Biochemist: The target is pyrimidine/purine nucleoside phosphorylase from Photobacterium profundum.

Target sequence: MLNVNEYFEGQVKSIGFEAQGDRTSVGVMAAGEYTFGTAAPERMTVVKGSMDVKRPGHVEWETFNAGDDFEVPGDSSFEVKITSSTAYLCDYL

Starting minibinder: MTEKEFLKRFDKIVDEAEDIQENDPDDYEKINAVLNQARDLSTEFAKDNGKKKGARYLAYFMLILSQ

Folding the sequences together gives this model.
């Protein structure tokens, strides 16, 4: 049985995707503001849309567009602002 | 599987998703079924074409479903 993971009252939805033993989460964020926690380090990739991101150790918000990626350290958190529905990948490092 | 073969099947799954959105937008069982089909196809595609490319197609599909 396949289940979509839902967060923030359904505003963020994701599903697992595995190939070659590596795990990726594939998902969509609706317009809004979110805070995500990390356990393992992550590489986020924007597939369609854009993200405004505030990462620990960074002074300012950063904008990432389709095709861009960024990393977030493990055992941490980051903030995201989404203006319009945005599709993304999250690779666990 | 080749990208041409993949896209032919993927386009059919997208068509089904669009029909569900038009006719049965709150039918959670139908939505999950078509998402599972897209994930399975993207996983098979990734075996020959790379995980990143397969994952990108699946992300695009999820965006279609969310609209």
């Amino acid at each position: 049985m396949l289940n979509v993971n839902e967060y923030f009252e359904g505003q963020v939805k994701s599903i697992g995707f595995e190939a070659q033993g590596d795990r990726t989460s594939v998902g969509v964020m609706a317009a809004g503001e979110y805070t995500f926690g990390t356990a393992a380090p992550e590489r986020m990739t924007v597939v369609k849309g854009s993200m405004d991101v505030k990462r620990p150790g960074h002074v300012e918000w950063e904008t990432f567009n389709a095709g861009d990626d960024f990393e977030v350290p493990g055992d941490s958190s980051f903030e995201v602002k989404i203006t319009s529905s945005t599709a993304y990948l999250c690779d666990y490092l | 599987m080749t990208e041409k073969e993949f896209l032919k099947r993927f386009d059919k799954i997208v068509d089904e998703a669009e029909d569900i959105q038009e006719n049965d937008p709150d039918d959670y069982e139908k939505i999950n079924a078509v998402l599972n089909q897209a994930r399975d196809l993207s996983t098979e595609f990734a075996k020959d074409n790379g995980k990143k490319k397969g994952a990108r197609y699946l992300a695009y599909f999820m965006l279609i479903l969310s609209q």

Structural biologist: Every structure and binding outcome we discuss is a computational prediction, not a measurement.

Biochemist: Binder K51 lies against target F17, A19, D22 and T24 and salt-bridges D91, while binder R56 grazes target T45, V47 and L89. Which direction does binding move with K51F+R56K?

Structural biologist: Sharply upward, as predicted against the start, so this becomes the template for further mutations. F51 spreads over target F17, E18, A19, D22, R23 and T24, and K56 rests on target V47. Burying a broad ring may outweigh the lost salt bridge, though neither mutation is isolated.

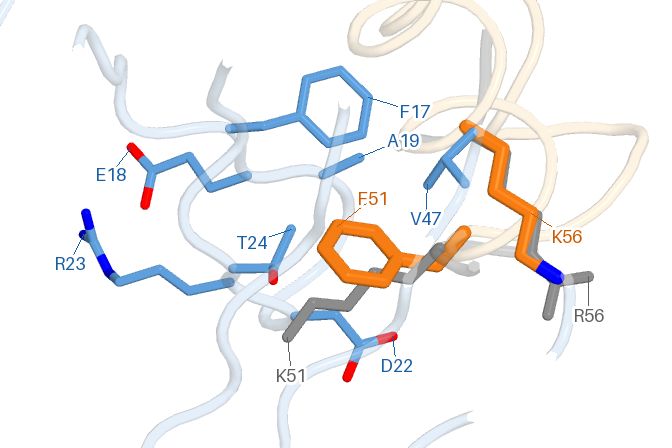
K51F+R56K near target F17, T24 and V47, with old side chains gray, new ones orange and target residues blue. Throughout, dashed lines are the polar contacts of just the one model drawn; the description keeps to bonds found in a majority of the models.

Biochemist: Binder N32 brushes target L2, and K52 pairs with target D91. Is N32F+K52W favourable?

Structural biologist: No, it is predicted to be very unfavourable. No reliable binding pose emerges, perhaps because tryptophan adds bulk and cannot pair with the aspartate's charge.

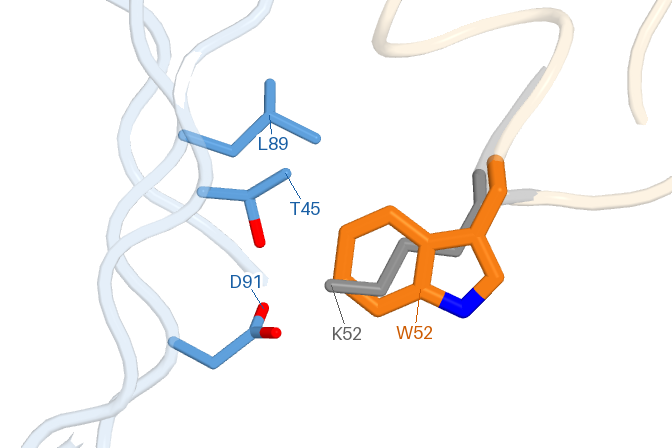
K52W beside target T45, L89 and D91.

Biochemist: Binder K47 touches target Q20, and A59 touches target V47. Will the target be bound less tightly after K47N+A59M?

Structural biologist: Yes, far less tightly in the prediction, which cannot place the binder with confidence. Methionine may be too long for the alanine's space.

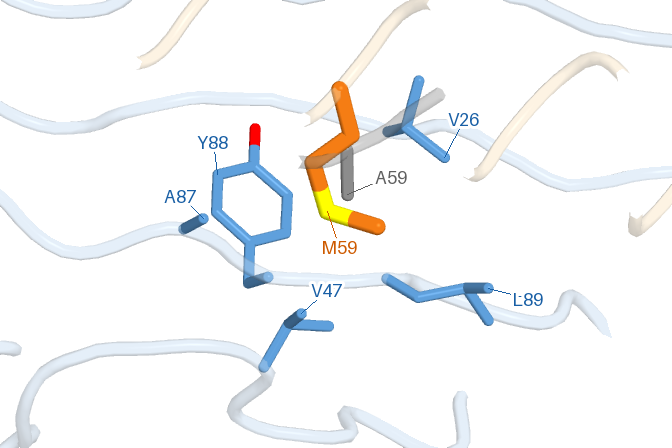
A59M among target V26, V47 and L89.

Biochemist: Binder N32 grazes target L2, while L63 meets target V28, K48 and S85 through A87. How does N32M+L63Q alter recognition?

Structural biologist: Predicted recognition is essentially unchanged, so the template stays. M32 reaches target L2 and V4, and Q63 keeps most contacts while hydrogen-bonding to target K48, suggesting that this site accepts polar groups.

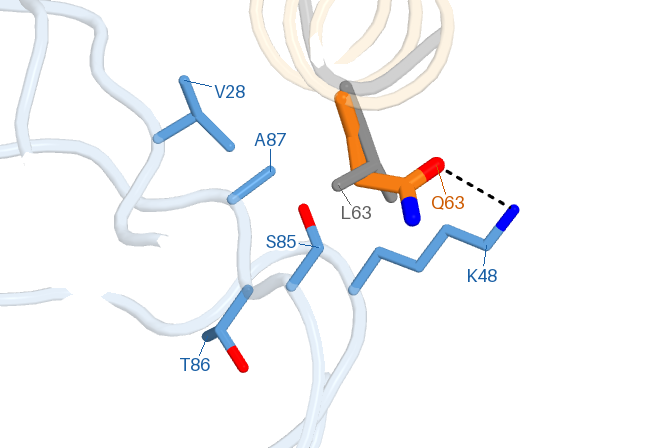
L63Q beside target V28, K48 and S85.

Biochemist: Binder T43 skims target F17, E18 and A19, and K52 pairs with target D91. Evaluate T43Q+K52R against the template.

Structural biologist: It probably outperforms it slightly, and becomes the template. Q43 packs against target F17 and E18, hydrogen-bonding to the latter's backbone. R52 keeps the salt bridge and adds a hydrogen bond to target T45. Longer reach may help both.

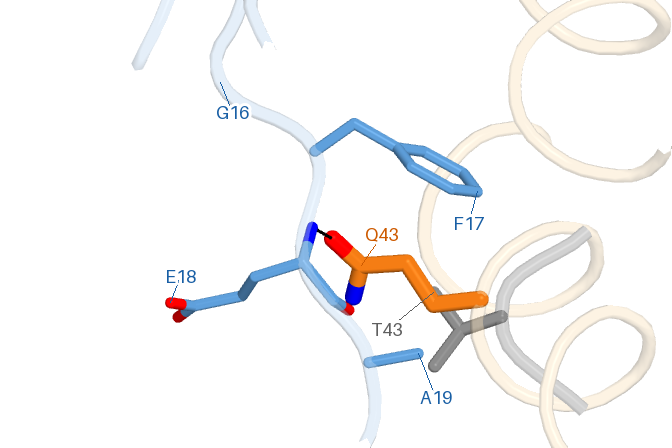
T43Q beside target F17, E18 and A19.

Biochemist: Binder N36 has no steady partner, and R39 leans on target I15. Tell me what N36E+R39Y does to affinity.

Structural biologist: It leaves predicted affinity about level, and the template stands. Y39 covers target L2, I15 and F17, and E36 grazes target M1 and L2. Binder Q43 loses its backbone bond, possibly cancelling any gain.

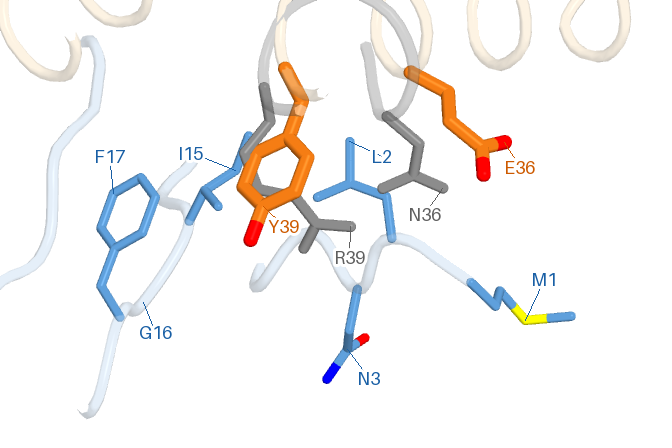
N36E+R39Y near target M1, L2, I15 and F17.

Biochemist: Binder G54 scarcely reaches target F17, and A59 sits on target V47. Which way does binding move with G54A+A59R?

Structural biologist: Steeply downward in the prediction, with no dependable pose. Both mutations enlarge small residues on the binder's third helix, and arginine would presumably force a charge against a hydrophobic surface.

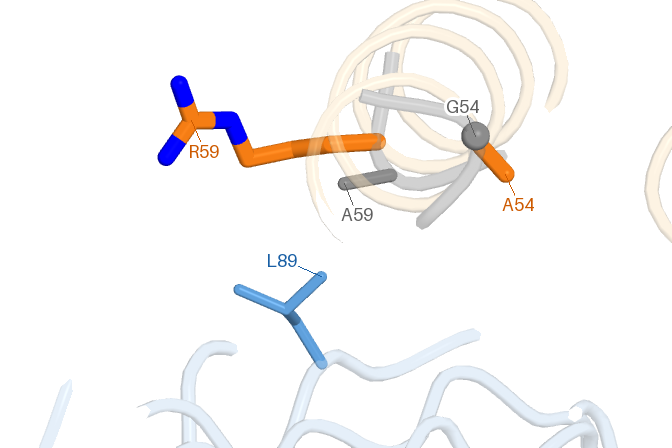
G54A+A59R with target L89, the old binder superimposed on the new pose.

Biochemist: Binder R52 bonds to target T45 and D91, with A59 still against target V47. Is R52L+A59S a favourable change?

Structural biologist: No, the computed effect is strongly unfavourable. L52 only brushes target L89, and S59 makes faint contacts around target V47. Losing the salt bridge and putting a hydroxyl among nonpolar groups could both be costly.

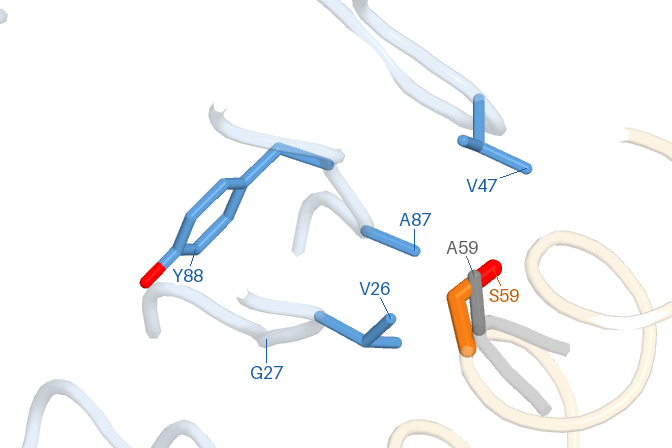
A59S among target V26, V47 and A87.

Biochemist: Binder Y60 lacks a steady contact, and L63 touches target K48, S85 and T86. Will binding be looser after Y60V+L63R?

Structural biologist: No, it is modelled as about equally tight, and the template is retained. V60 skims target V47 and A87. R63 lies along target V28, K48 and A87 and hydrogen-bonds to the S85 backbone, its hydrocarbon stem perhaps standing in for leucine.

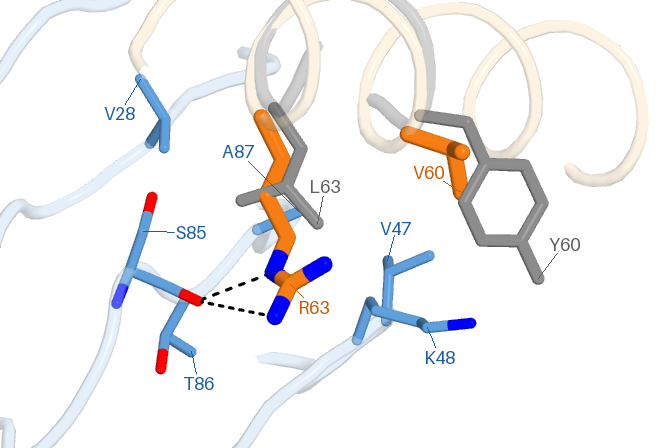
Y60V+L63R near target V47, K48 and S85.

Biochemist: Binder R39 rests on target I15, while Y60 has no regular partner. How does R39W+Y60D alter recognition?

Structural biologist: Predicted recognition worsens greatly. Without a trustworthy pose, contacts cannot tell us whether the bulky ring or the new negative charge is responsible.

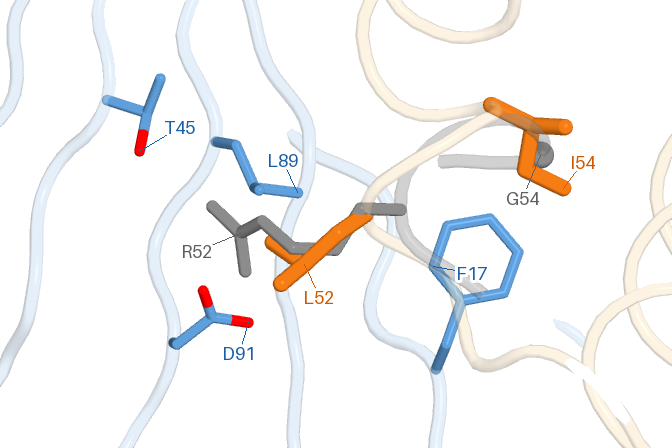
R52L+G54I near target F17, T45, L89 and D91.

Biochemist: Before that design comes R52L+G54I, which replaces the binder arginine bonded to target T45 and D91 and the glycine grazing target F17. Evaluate it against the same template.

Structural biologist: It probably underperforms by a wide margin, with no settled pose. Leucine cannot form the salt bridge, and isoleucine may crowd target F17. Neither this design nor the subsequent R39W+Y60D is carried forward.

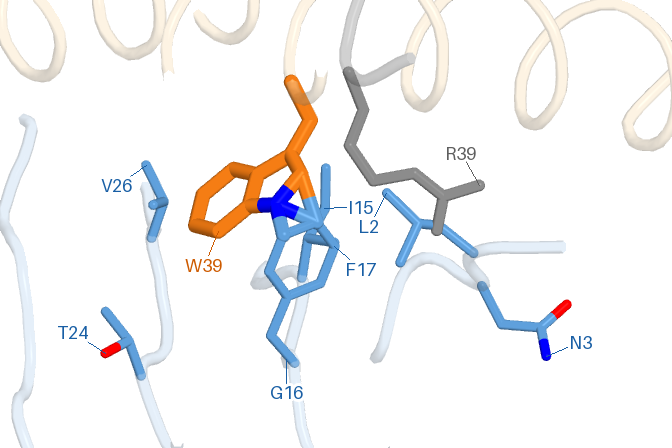
R39W near target L2, I15 and F17.

Biochemist: Binder Q43 engages target F17 and E18, and K56 touches target V47. What does Q43T+K56E do to affinity?

Structural biologist: It lowers predicted affinity slightly. E56 still touches target V47, but T43 loses the hydrogen bond to target E18. Threonine's shorter reach may explain this, though the charge reversal could contribute.

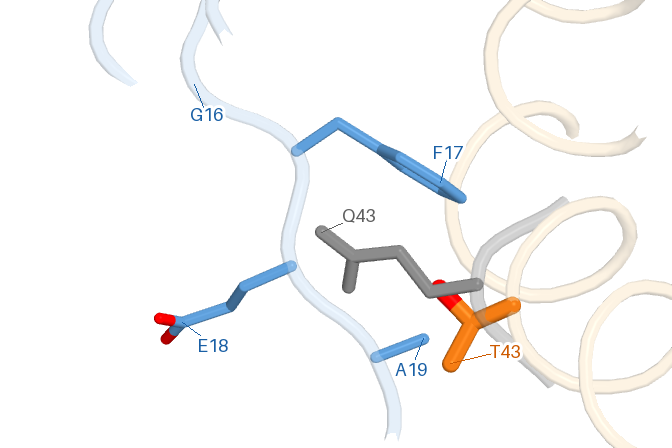
Q43T beside target F17, E18 and A19.

Biochemist: Binder N36 makes no lasting contact, and S42 sits against target F17. Where does binding go with N36E+S42A?

Structural biologist: Upward in the prediction, giving a new template. E36 hydrogen-bonds to the backbone of target M1 and packs against L2, while A42 stays on target F17. Alanine may suit that ring better than serine. N36E brought no net gain alongside R39Y, so the credit is uncertain.

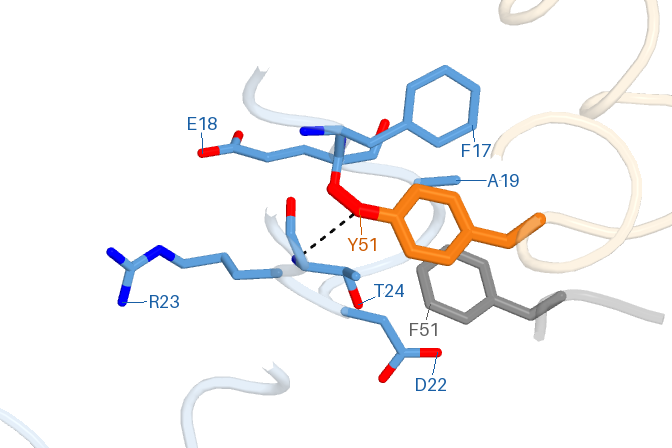
For the following design, F51Y beside target F17, A19 and T24.

Biochemist: Binder F51 covers target F17 through A19 and D22 through T24, and A59 meets target V47. Is F51Y+A59M favourable when made just before N36E+S42A, on the earlier template?

Structural biologist: No, it is predicted to be highly unfavourable, with no credible pose. Methionine crowding is again plausible, so the tyrosine hydroxyl cannot be judged separately. N36E+S42A is the design carried forward.

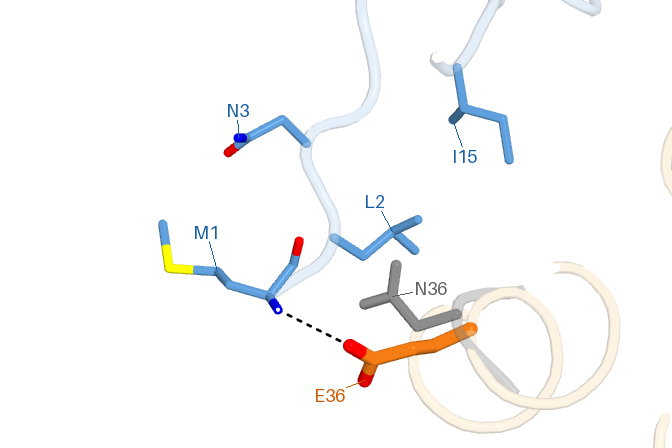
N36E beside target M1, L2 and N3.

Biochemist: Binder R39 now touches target L2 and I15, and A59 remains on target V47. Will the target be held less tightly after R39Y+A59W?

Structural biologist: Yes, much less tightly by prediction, and the pose is uncertain. R39Y was tolerated earlier, which points toward tryptophan overfilling the alanine's site.

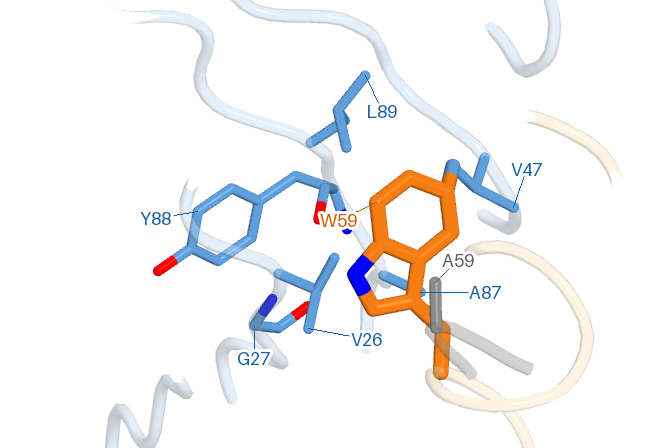
A59W among target V26, V47 and L89.

Biochemist: Binder E22, on the first helix, has no steady target contact, while R39 meets target L2 and I15. How does E22K+R39Y alter recognition?

Structural biologist: Modelled recognition is about the same, so the template stays. K22 finds no partner either. Y39 contacts target L2 and F17 and hydrogen-bonds to the E18 backbone, but binder N32, L35 and Q43 each lose a contact, suggesting an even trade.

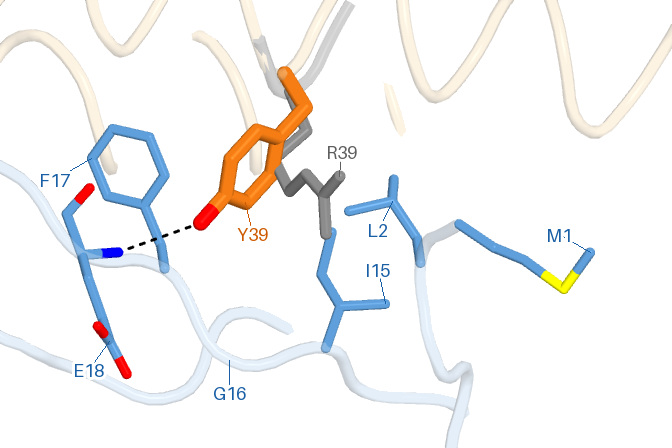
R39Y near target L2, F17 and E18.

Biochemist: Binder R39 lies on target L2 and I15, and F51 on the patch around target F17 and T24. Evaluate R39V+F51L against the template.

Structural biologist: It probably underperforms. L51 reaches the same target residues, though perhaps with less surface. V39 keeps only target L2, and binder N32, L35 and E36 lose packing contacts. Either smaller side chain could loosen the fit.

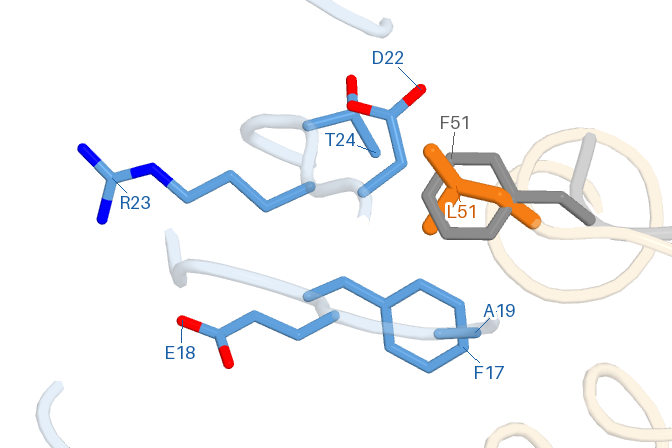
F51L beside target F17, A19 and T24.

Biochemist: Which design is best overall?

Structural biologist: The one carrying N36E+S42A+T43Q+K51F+K52R+R56K. It is predicted to bind far better than the start, with a confidently modelled interface.

Final sequence: MTEKEFLKRFDKIVDEAEDIQENDPDDYEKINAVLEQARDLAQEFAKDNGFRKGAKYLAYFMLILSQ

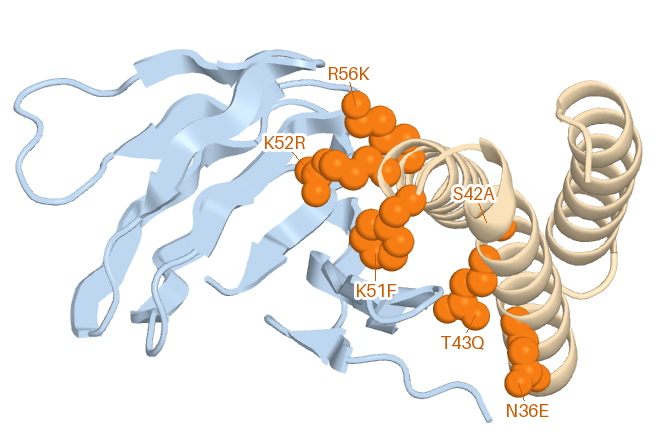
The final complex, with the target pale blue, the binder pale orange and side chains that differ from the start as orange spheres.

Biochemist: What does this target want from a binder?

Structural biologist: The predictions favour two helices laid across its strands, with binder L35, A55, L58 and M62 making hydrophobic contacts around target I15, F17, V26 and L89. On the binder's third helix, they favour phenylalanine at 51, a positive residue at 52 facing target D91, and alanine at 59. On the second, they favour alanine at 42, with glutamate at 36 and glutamine at 43 reaching the target's backbone. Binder position 39 accepts arginine or tyrosine, and 63 accepts leucine or long polar residues.

The predictions argue against enlarging binder G54 or A59, making 59 polar, or removing the charge at 52. Every design doing so fares far worse, although the mutations come in pairs, so each single-position preference remains an inference.